# Reshaping a nanobody against an HPr family phosphocarrier protein

A helical leucine offered its greasy side chain at the heart of this site, near the edge of a beta sheet. It belonged to an HPr family phosphocarrier protein from Bacillota, the target of a 120-residue nanobody. All structures and shifts in binding described here were computed predictions, not experimental observations.

Target sequence: MKEKKIRFRHIEEMKDFVSAACRCEFDIDIISDRLVVDGKSILGVLSLNCDKELHVKYDGTEPYFEEMLGKYAVA

Starting nanobody: DVQLVESGGGLVQAGGSLRLSCAASGFTFKIRIIYWGRQAPGKGREWVSFILDEDAVIAYASSVKGRFTISRDNAKNTLYLQMNNLKPEDTALYYCAKPFRRGGRFRDSWGQGTQVTVSS

Predicted structure:
């Protein structure tokens, strides 16, 4: 199980995230406080707050997705 | 409970047009954030277009922008997708989806879909 911390700054990043997540064969969860959101759900991801630290959990490897996560990564 | 039933798919030649409908039944649908998605054979899901907040925000995937138009008729509780200048790459099962929350998890609930096949 991999976990990354990310933050979305703009709605366009959210849309790009969902597009990349949908290409993965594995499930992707985004945790915001107490809410778990399906990372493949455009409506779910768009309901998240911009500029808030989020945790992305997934159990698999997809180079395209890992590259995209690096763009949104938080230390 | 809201049920979503897609219709309007079919076989069309490249360059043609189709209009998809998503009829929602159950509770009043007026304000829902819903979207069109599609899944091509052997590929993952892809969001296509959505409307938020009384049509305040309308968005399209880059692959369909300028060719597809999403609209909503609240009186008929129906979401539409007008697809023009269709390409073979648009061949997919098209579905509409709405949010579904259960046990602190947020995911989508979608209908059975309607098949769109675009021949070259």
């Amino acid at each position: 199980m991999k976990e990354k911390k990310i933050r979305f700054r703009h709605i366009e990043e959210m849309k790009d995230f969902v597009s990349a997540a949908c290409r993965c064969e594995f499930d992707i969860d985004i945790i915001s406080d107490r809410l778990v959101v399906d990372g493949k759900s455009i409506l779910g991801v768009l309901s998240l707050n911009c500029d808030k630290e989020l945790h992305v959990k997934y159990d698999g490897t997809e180079p395209y997705f890992e590259e995209m996560l690096g763009k949104y990564a938080v230390a | 409970d809201v049920q979503l039933v897609e219709s309007g798919g079919g076989l069309v030649q490249a360059g043609g047009s189709l209009r998809l409908s998503c009829a929602a039944s159950g509770f009043t649908f007026k304000i829902r954030i819903i979207y069109w998605g599609r899944q091509a054979p052997g590929k993952g899901r892809e969001w296509v277009s959505f409307i938020l907040d009384e049509d305040a925000v309308i968005a399209y995937a880059s692959s369909v922008k300028g060719r597809f138009t999403i609209s909503r008729d609240n009186a008929k509780n129906t979401l539409y997708l007008q697809m023009n200048n269709l390409k073979p790459e648009d061949t997919a099962l098209y579905y509409c989806a709405k949010p579904f929350r259960r046990g602190g998890r947020f995911r989508d609930s979608w209908g059975q879909g309607t098949q769109v096949t675009v021949s070259s």

Residues were numbered sequentially along each chain, without an antibody scheme. That leucine, Leu43, lay against the binder's Ile33 and Tyr35 in CDR1 and Pro99 and Phe106 in CDR3, the first and third binding loops. Framework Trp47 and CDR2's Phe50 covered target Lys15 and Ile42, while the CDR3 backbone paired with target Val36 and Asp38. Each variant was built on the incumbent, the best design so far.

## I33Y, L52W, R101Y and G104Y

Together, I33Y, L52W, R101Y and G104Y left predicted binding about the same. Trp52 in CDR2 rested on target Leu43 and Leu46, which leucine had only grazed, and Tyr104 in CDR3 added packing against target Arg34. However, Tyr33 loosened the contact with Leu43, and Tyr101 lost a faint one with target Leu35. Gains and losses may have cancelled, and none of the changes was kept.

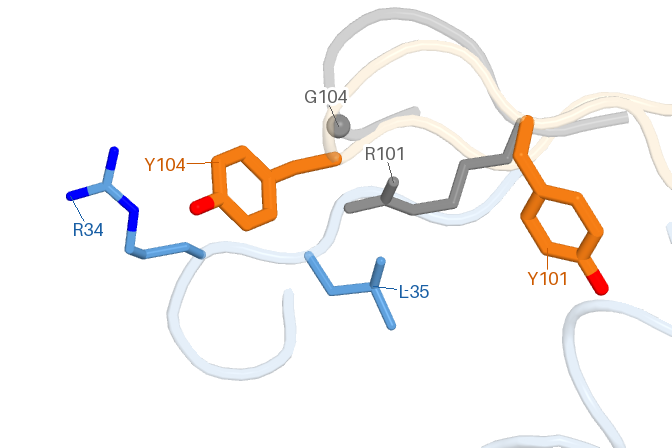
G104Y and R101Y near target Arg34 and Leu35, with old side chains gray, new ones orange and target residues blue. These views use one predicted model apiece and draw its polar contacts as dashes; some don't hold up in repeat predictions, and the text doesn't count them.

## I34V and D108P

With I34V and D108P, predicted affinity fell. Binder Ile34 had only brushed Leu43, whereas Asp108 had hydrogen-bonded to target Ser41. The variant could not be placed reliably and was dropped. Proline cannot make that side-chain bond and constrains the backbone, so it seemed the likelier cause, though it was not tested alone.

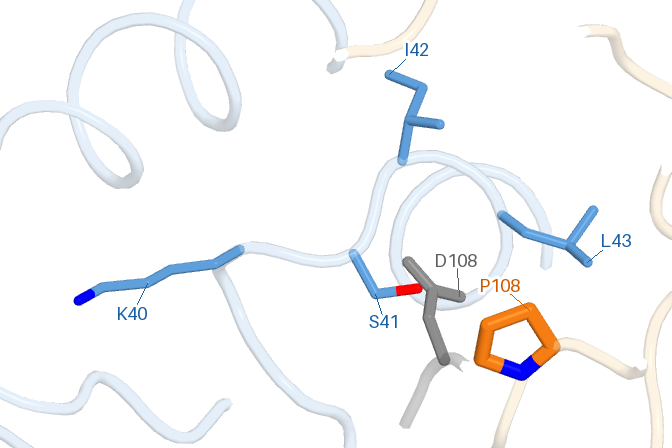
D108P beside target Lys40, Ser41, Ile42 and Leu43.

## F50Y and A59G

The CDR2 changes F50Y and A59G made little difference to predicted affinity and were set aside. Tyr50 preserved phenylalanine's packing against target Lys15, Ile42 and Leu46 and added a hydrogen bond to Lys15, which position 59 still only skimmed. Surface hydrogen bonds compete with water, which may explain the lack of benefit.

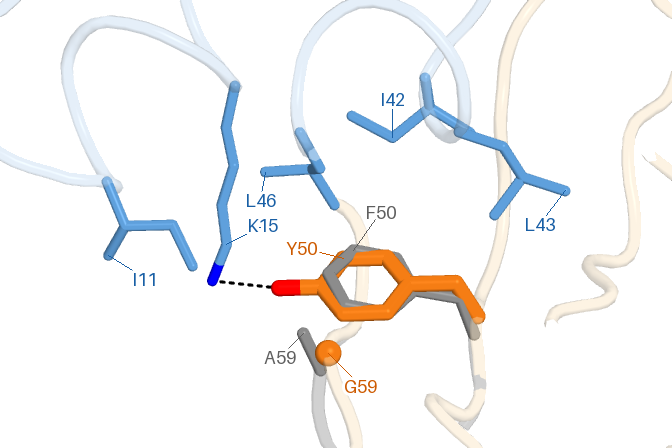
F50Y and A59G with target Ile11, Lys15, Ile42, Leu43 and Leu46.

## P99L

The P99L variant was predicted to bind more tightly and became the incumbent. Where proline had met target Leu43, Leu99 reached Gly44 as well, while binder Phe106 gave up its packing against both. A longer, more flexible hydrophobic side chain probably fitted this part of the helix better.

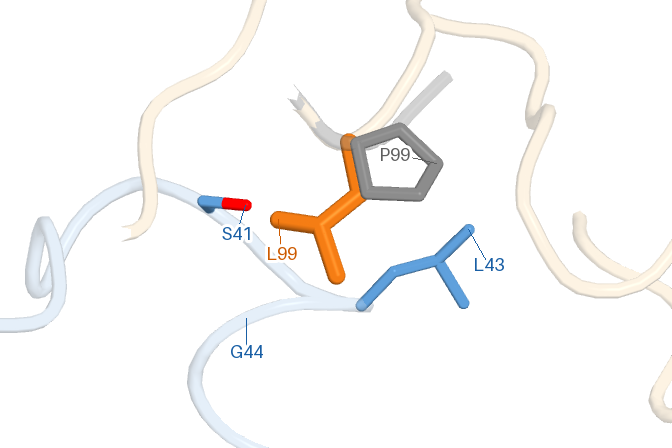
P99L beside target Ser41, Leu43 and Gly44.

## L99W

Predicted binding was weaker after L99W, so Leu99 stayed. Leucine had nestled against target Leu43 and Gly44, but tryptophan yielded no trustworthy arrangement of the complex. Its rigid double ring may have been too large for the space.

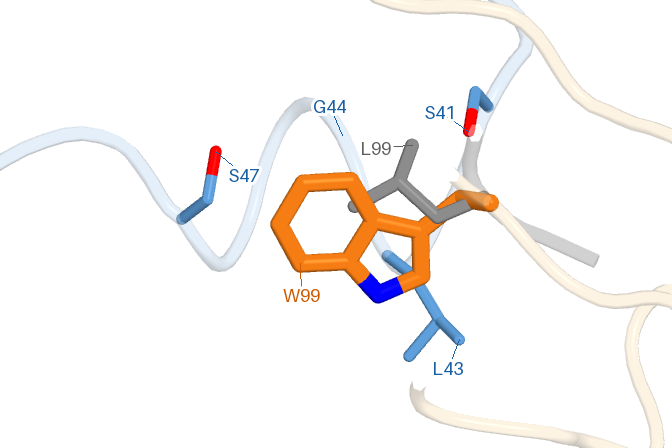
L99W near target Ser41, Leu43, Gly44 and Ser47.

## F106W

F106W left predicted affinity essentially unchanged and was not adopted. Like phenylalanine in the incumbent, Trp106 lay against target Val37 and Ser47 and made backbone hydrogen bonds to Val36 and Asp38. The larger ring also reached target Leu35, to no evident advantage.

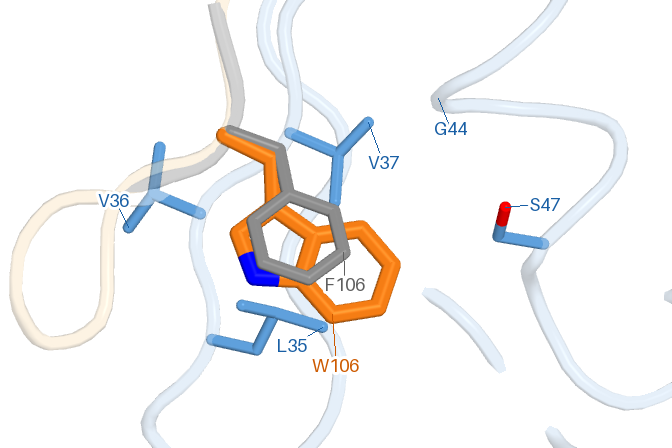
F106W alongside target Leu35, Val36, Val37 and Ser47.

## Y35M

The Y35M variant was predicted to bind more weakly and was discarded. Methionine still met target Ile42 and Leu43, but the nanobody shifted. Its Arg45 lost a salt bridge to target Asp38, Trp47 a hydrogen bond to target Ser19, and Phe50 its contact with Ile42. New packing by binder Phe106 and Asp108 did not compensate, suggesting that the tyrosine ring helped orient the whole interface.

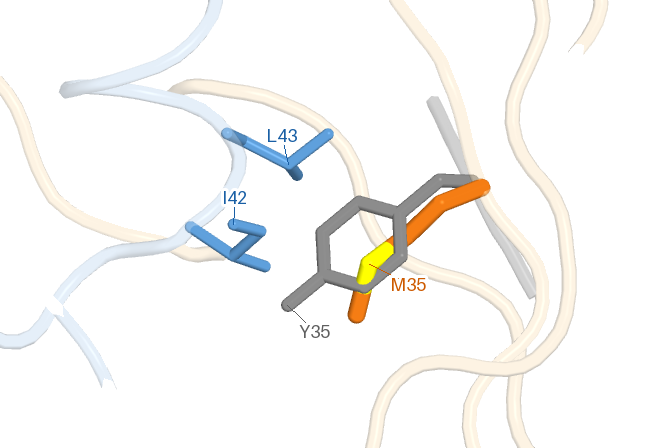
Y35M at target Ile42 and Leu43, with the old binder laid onto the new pose.

## F106Y

Predicted binding held level with F106Y, and the incumbent stood. Tyr106 retained phenylalanine's backbone bonds and packing and, like tryptophan, added target Leu35. Extending the aromatic side chain again seemed to offer little.

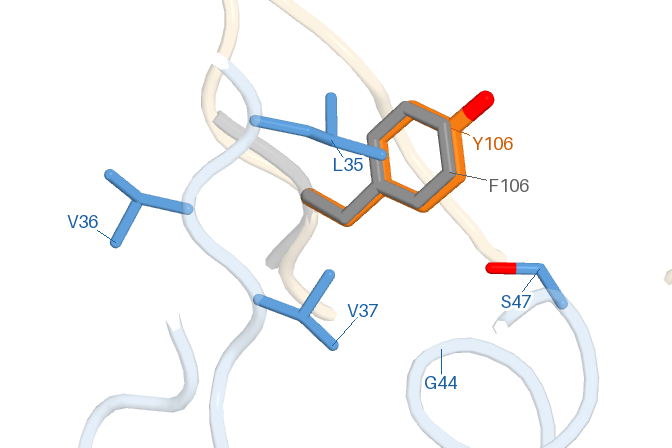
F106Y alongside target Leu35, Val36, Val37 and Ser47.

## Y35K

Predicted affinity fell sharply with Y35K. Tyrosine had covered target Ile42 and Leu43, whereas the lysine variant found no dependable binding position. Burying a charge against those nonpolar side chains would probably be costly. Tyr35 remained.

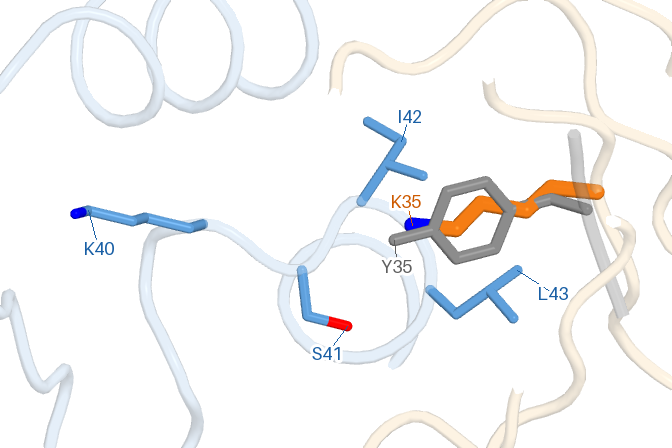
Y35K near target Lys40, Ser41, Ile42 and Leu43.

## I33F and R107H

Combining I33F with R107H produced no clear shift in predicted binding. Phe33 merely grazed target Leu43, as Ile33 did by this stage, and His107 in CDR3 lost arginine's slight contact with target Asp38. Little had altered at the interface, and neither change was retained.

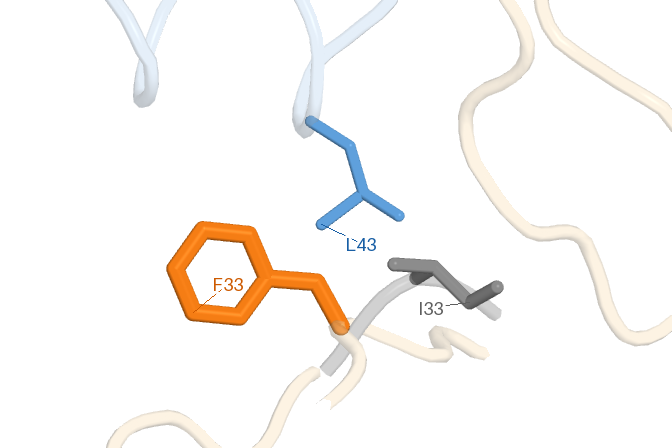
I33F beside target Leu43.

## G104N and F106V

Predicted affinity rose with G104N and F106V, and both entered the incumbent. Asn104 kept glycine's backbone bond to target Val36 and added a hydrogen bond to the backbone of Arg34. Val106 preserved the strand pairing and contact with target Val37 but released Ser47, while binder Leu99 lost target Gly44. The new bond, valine's preference for strand geometry, or both may have helped.

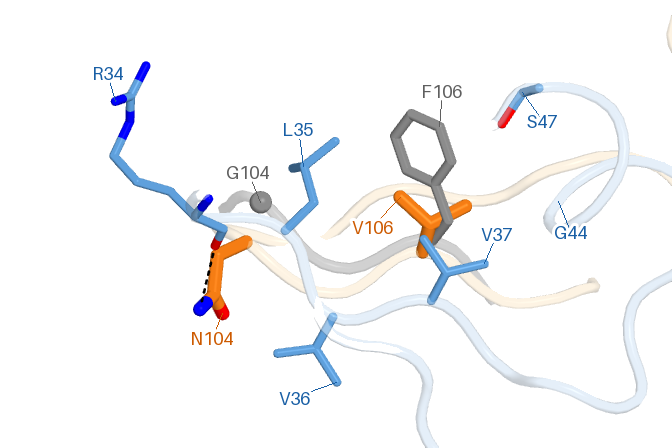
F106V and G104N along target Arg34, Leu35, Val36 and Val37.

## I33W and I34M

Predicted binding was stronger with I33W and I34M, which were carried forward together. Isoleucine at 33 had scarcely reached target Leu43, but tryptophan spread across Leu43, Leu46 and Ser47. Position 34 remained peripheral, and binder Arg45 gained packing against target Lys40. Broader coverage of the helix was a plausible reason, although neither change was isolated.

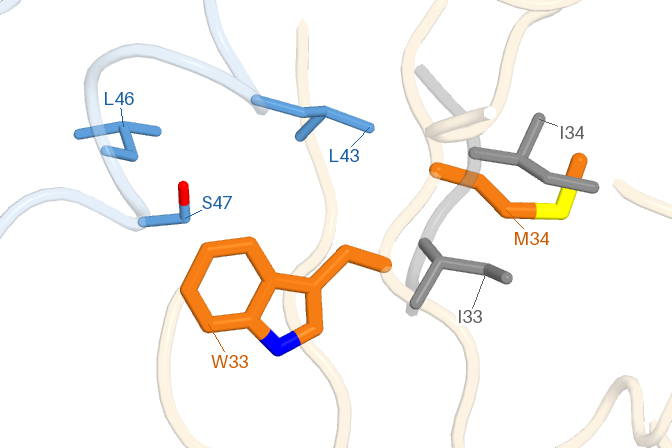
I33W and I34M near target Leu43, Leu46 and Ser47.

## W33N, D53S, R101I and R107S

The variant carrying W33N, D53S, R101I and R107S was predicted to bind more tightly and replaced the incumbent. Asn33 retained only target Leu43 from tryptophan's footprint. Binder Arg107 had by now formed a salt bridge with target Asp29 and leaned on Asp38, whereas serine just brushed Asp38 and Ser41. Positions 53 and 101 ended with no stable contact. These losses did not explain the improvement.

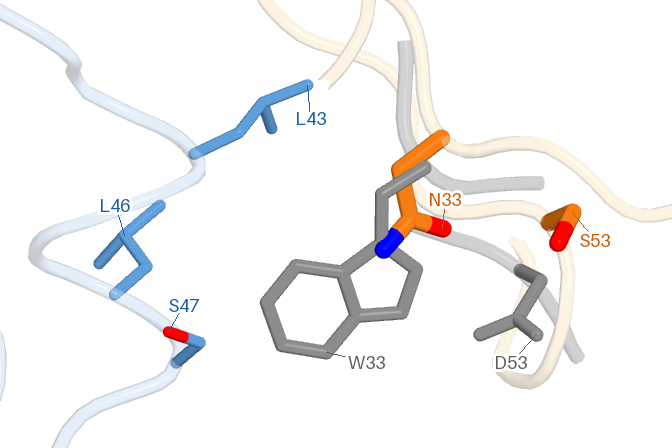
W33N and D53S with target Leu43, Leu46 and Ser47.

## V57T and V106L

V57T and V106L left predicted affinity about where it was, and the incumbent stayed. Position 57 in CDR2 made no lasting contact either way. Leu106 reproduced valine's backbone bonds and packing against target Val37, suggesting that either aliphatic side chain could serve.

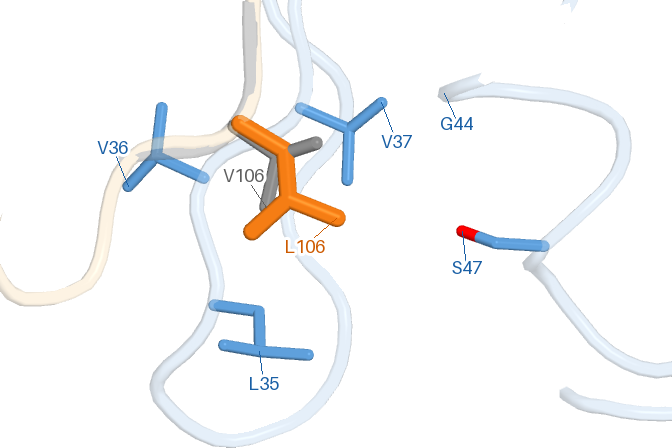
V106L alongside target Leu35, Val36 and Val37.

## F50E and L99A

Predicted binding was far weaker with F50E and L99A, and both were rejected. No credible complex emerged. Binder Phe50 had covered target Lys15, Ile42 and Leu46, and Leu99 had rested on Leu43. Glutamate brought charge to a largely hydrophobic patch, while alanine removed packing surface, so either could have contributed.

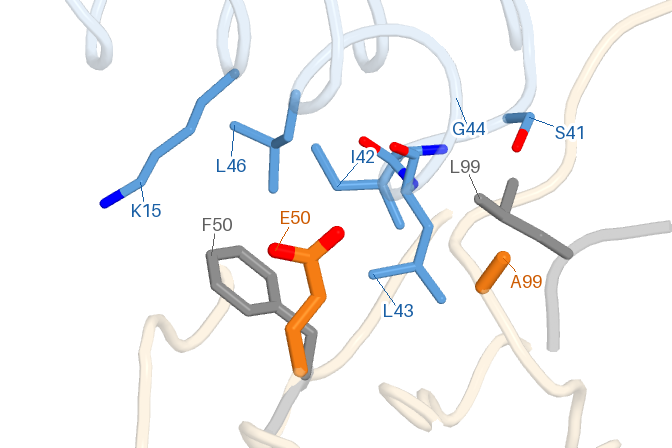
F50E and L99A laid onto the earlier design's pose, near target Lys15, Ile42, Leu43 and Leu46.

## D108S

With D108S alone, predicted affinity fell steeply. Binder Asp108 had packed against and hydrogen-bonded to target Ser41, despite the like charge of target Asp38 nearby. The serine variant had no reliable placement, perhaps because a shorter, neutral side chain could not sustain that bond. Aspartate was kept.

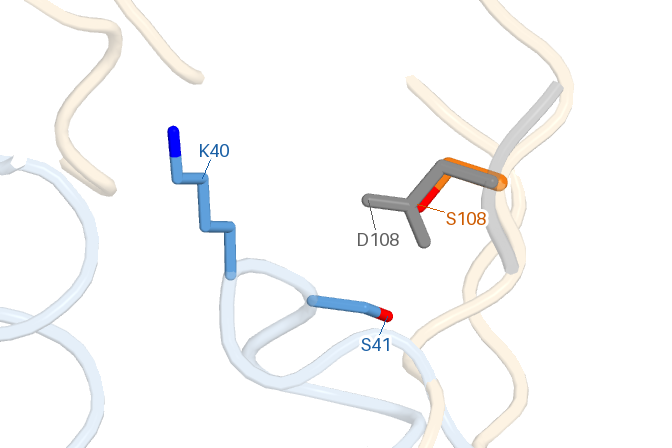
D108S laid onto the earlier design's pose, beside target Lys40 and Ser41.

## K30S, L52S, V106I and S107H

The combination of K30S, L52S, V106I and S107H was predicted to bind much more weakly and was not kept. Position 30 still lacked a steady contact, Ser52 lost a light touch on target Leu43, Ile106 matched valine's contacts, and His107 settled against target Asp38. Binder Phe50 exchanged target Lys15 for Leu43. These modest differences did not readily explain so large a fall.

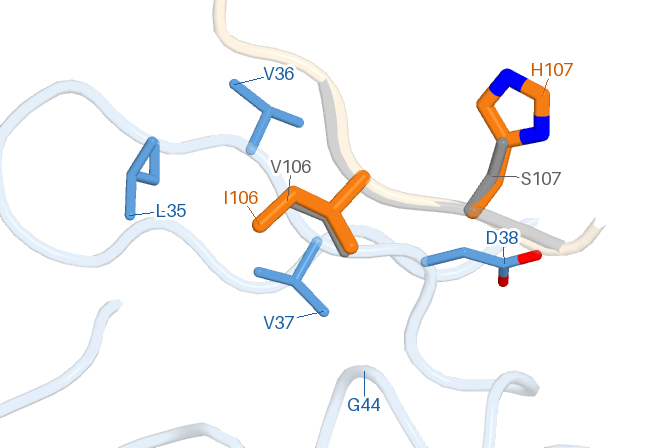
V106I and S107H along target Leu35, Val36, Val37 and Asp38.

## The resulting nanobody

The best design was the incumbent established by W33N, D53S, R101I and R107S. Relative to the start, it carried I33N, I34M, D53S, P99L, R101I, G104N, F106V and R107S. It was predicted to bind far more tightly than the starting nanobody, with a confidently modelled interface.

Final sequence: DVQLVESGGGLVQAGGSLRLSCAASGFTFKIRNMYWGRQAPGKGREWVSFILSEDAVIAYASSVKGRFTISRDNAKNTLYLQMNNLKPEDTALYYCAKLFIRGNRVSDSWGQGTQVTVSS

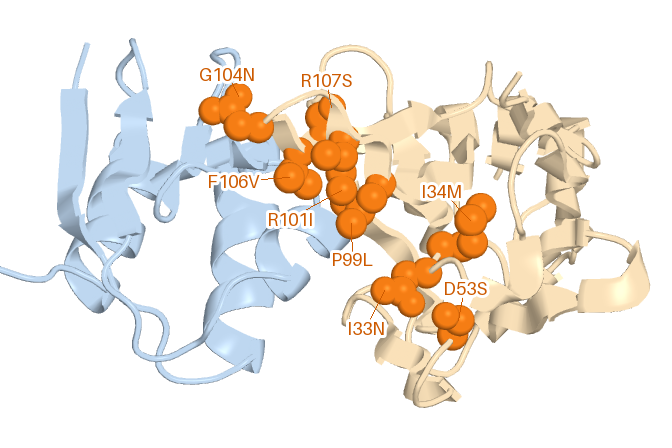
The final complex, with the target pale blue, the binder pale orange and side chains that differ from the start as orange spheres.

## What the predictions favored

The predictions favored hydrophobic cover over target Ile42, Leu43 and Leu46, supplied by the binder's aromatic Tyr35, Trp47 and Phe50 and its medium-sized Leu99. Polar contacts bordered this patch, notably binder Asp108 with target Ser41. Binder Arg45 and Arg105 formed salt bridges with target Asp38 and Asp29, respectively, although these arginines, like Trp47, were never varied.

Along the target strand, the preferred arrangement was backbone pairing through binder positions 104 and 106, with asparagine at 104 accompanied by valine or leucine at 106. Larger rings at 106 added nothing clear, and position 33 accepted varied chemistry. The changes to avoid were methionine or lysine at 35, tryptophan at 99, loss of aspartate at 108, and glutamate at 50 combined with alanine at 99, along with the unexplained combination of K30S, L52S, V106I and S107H.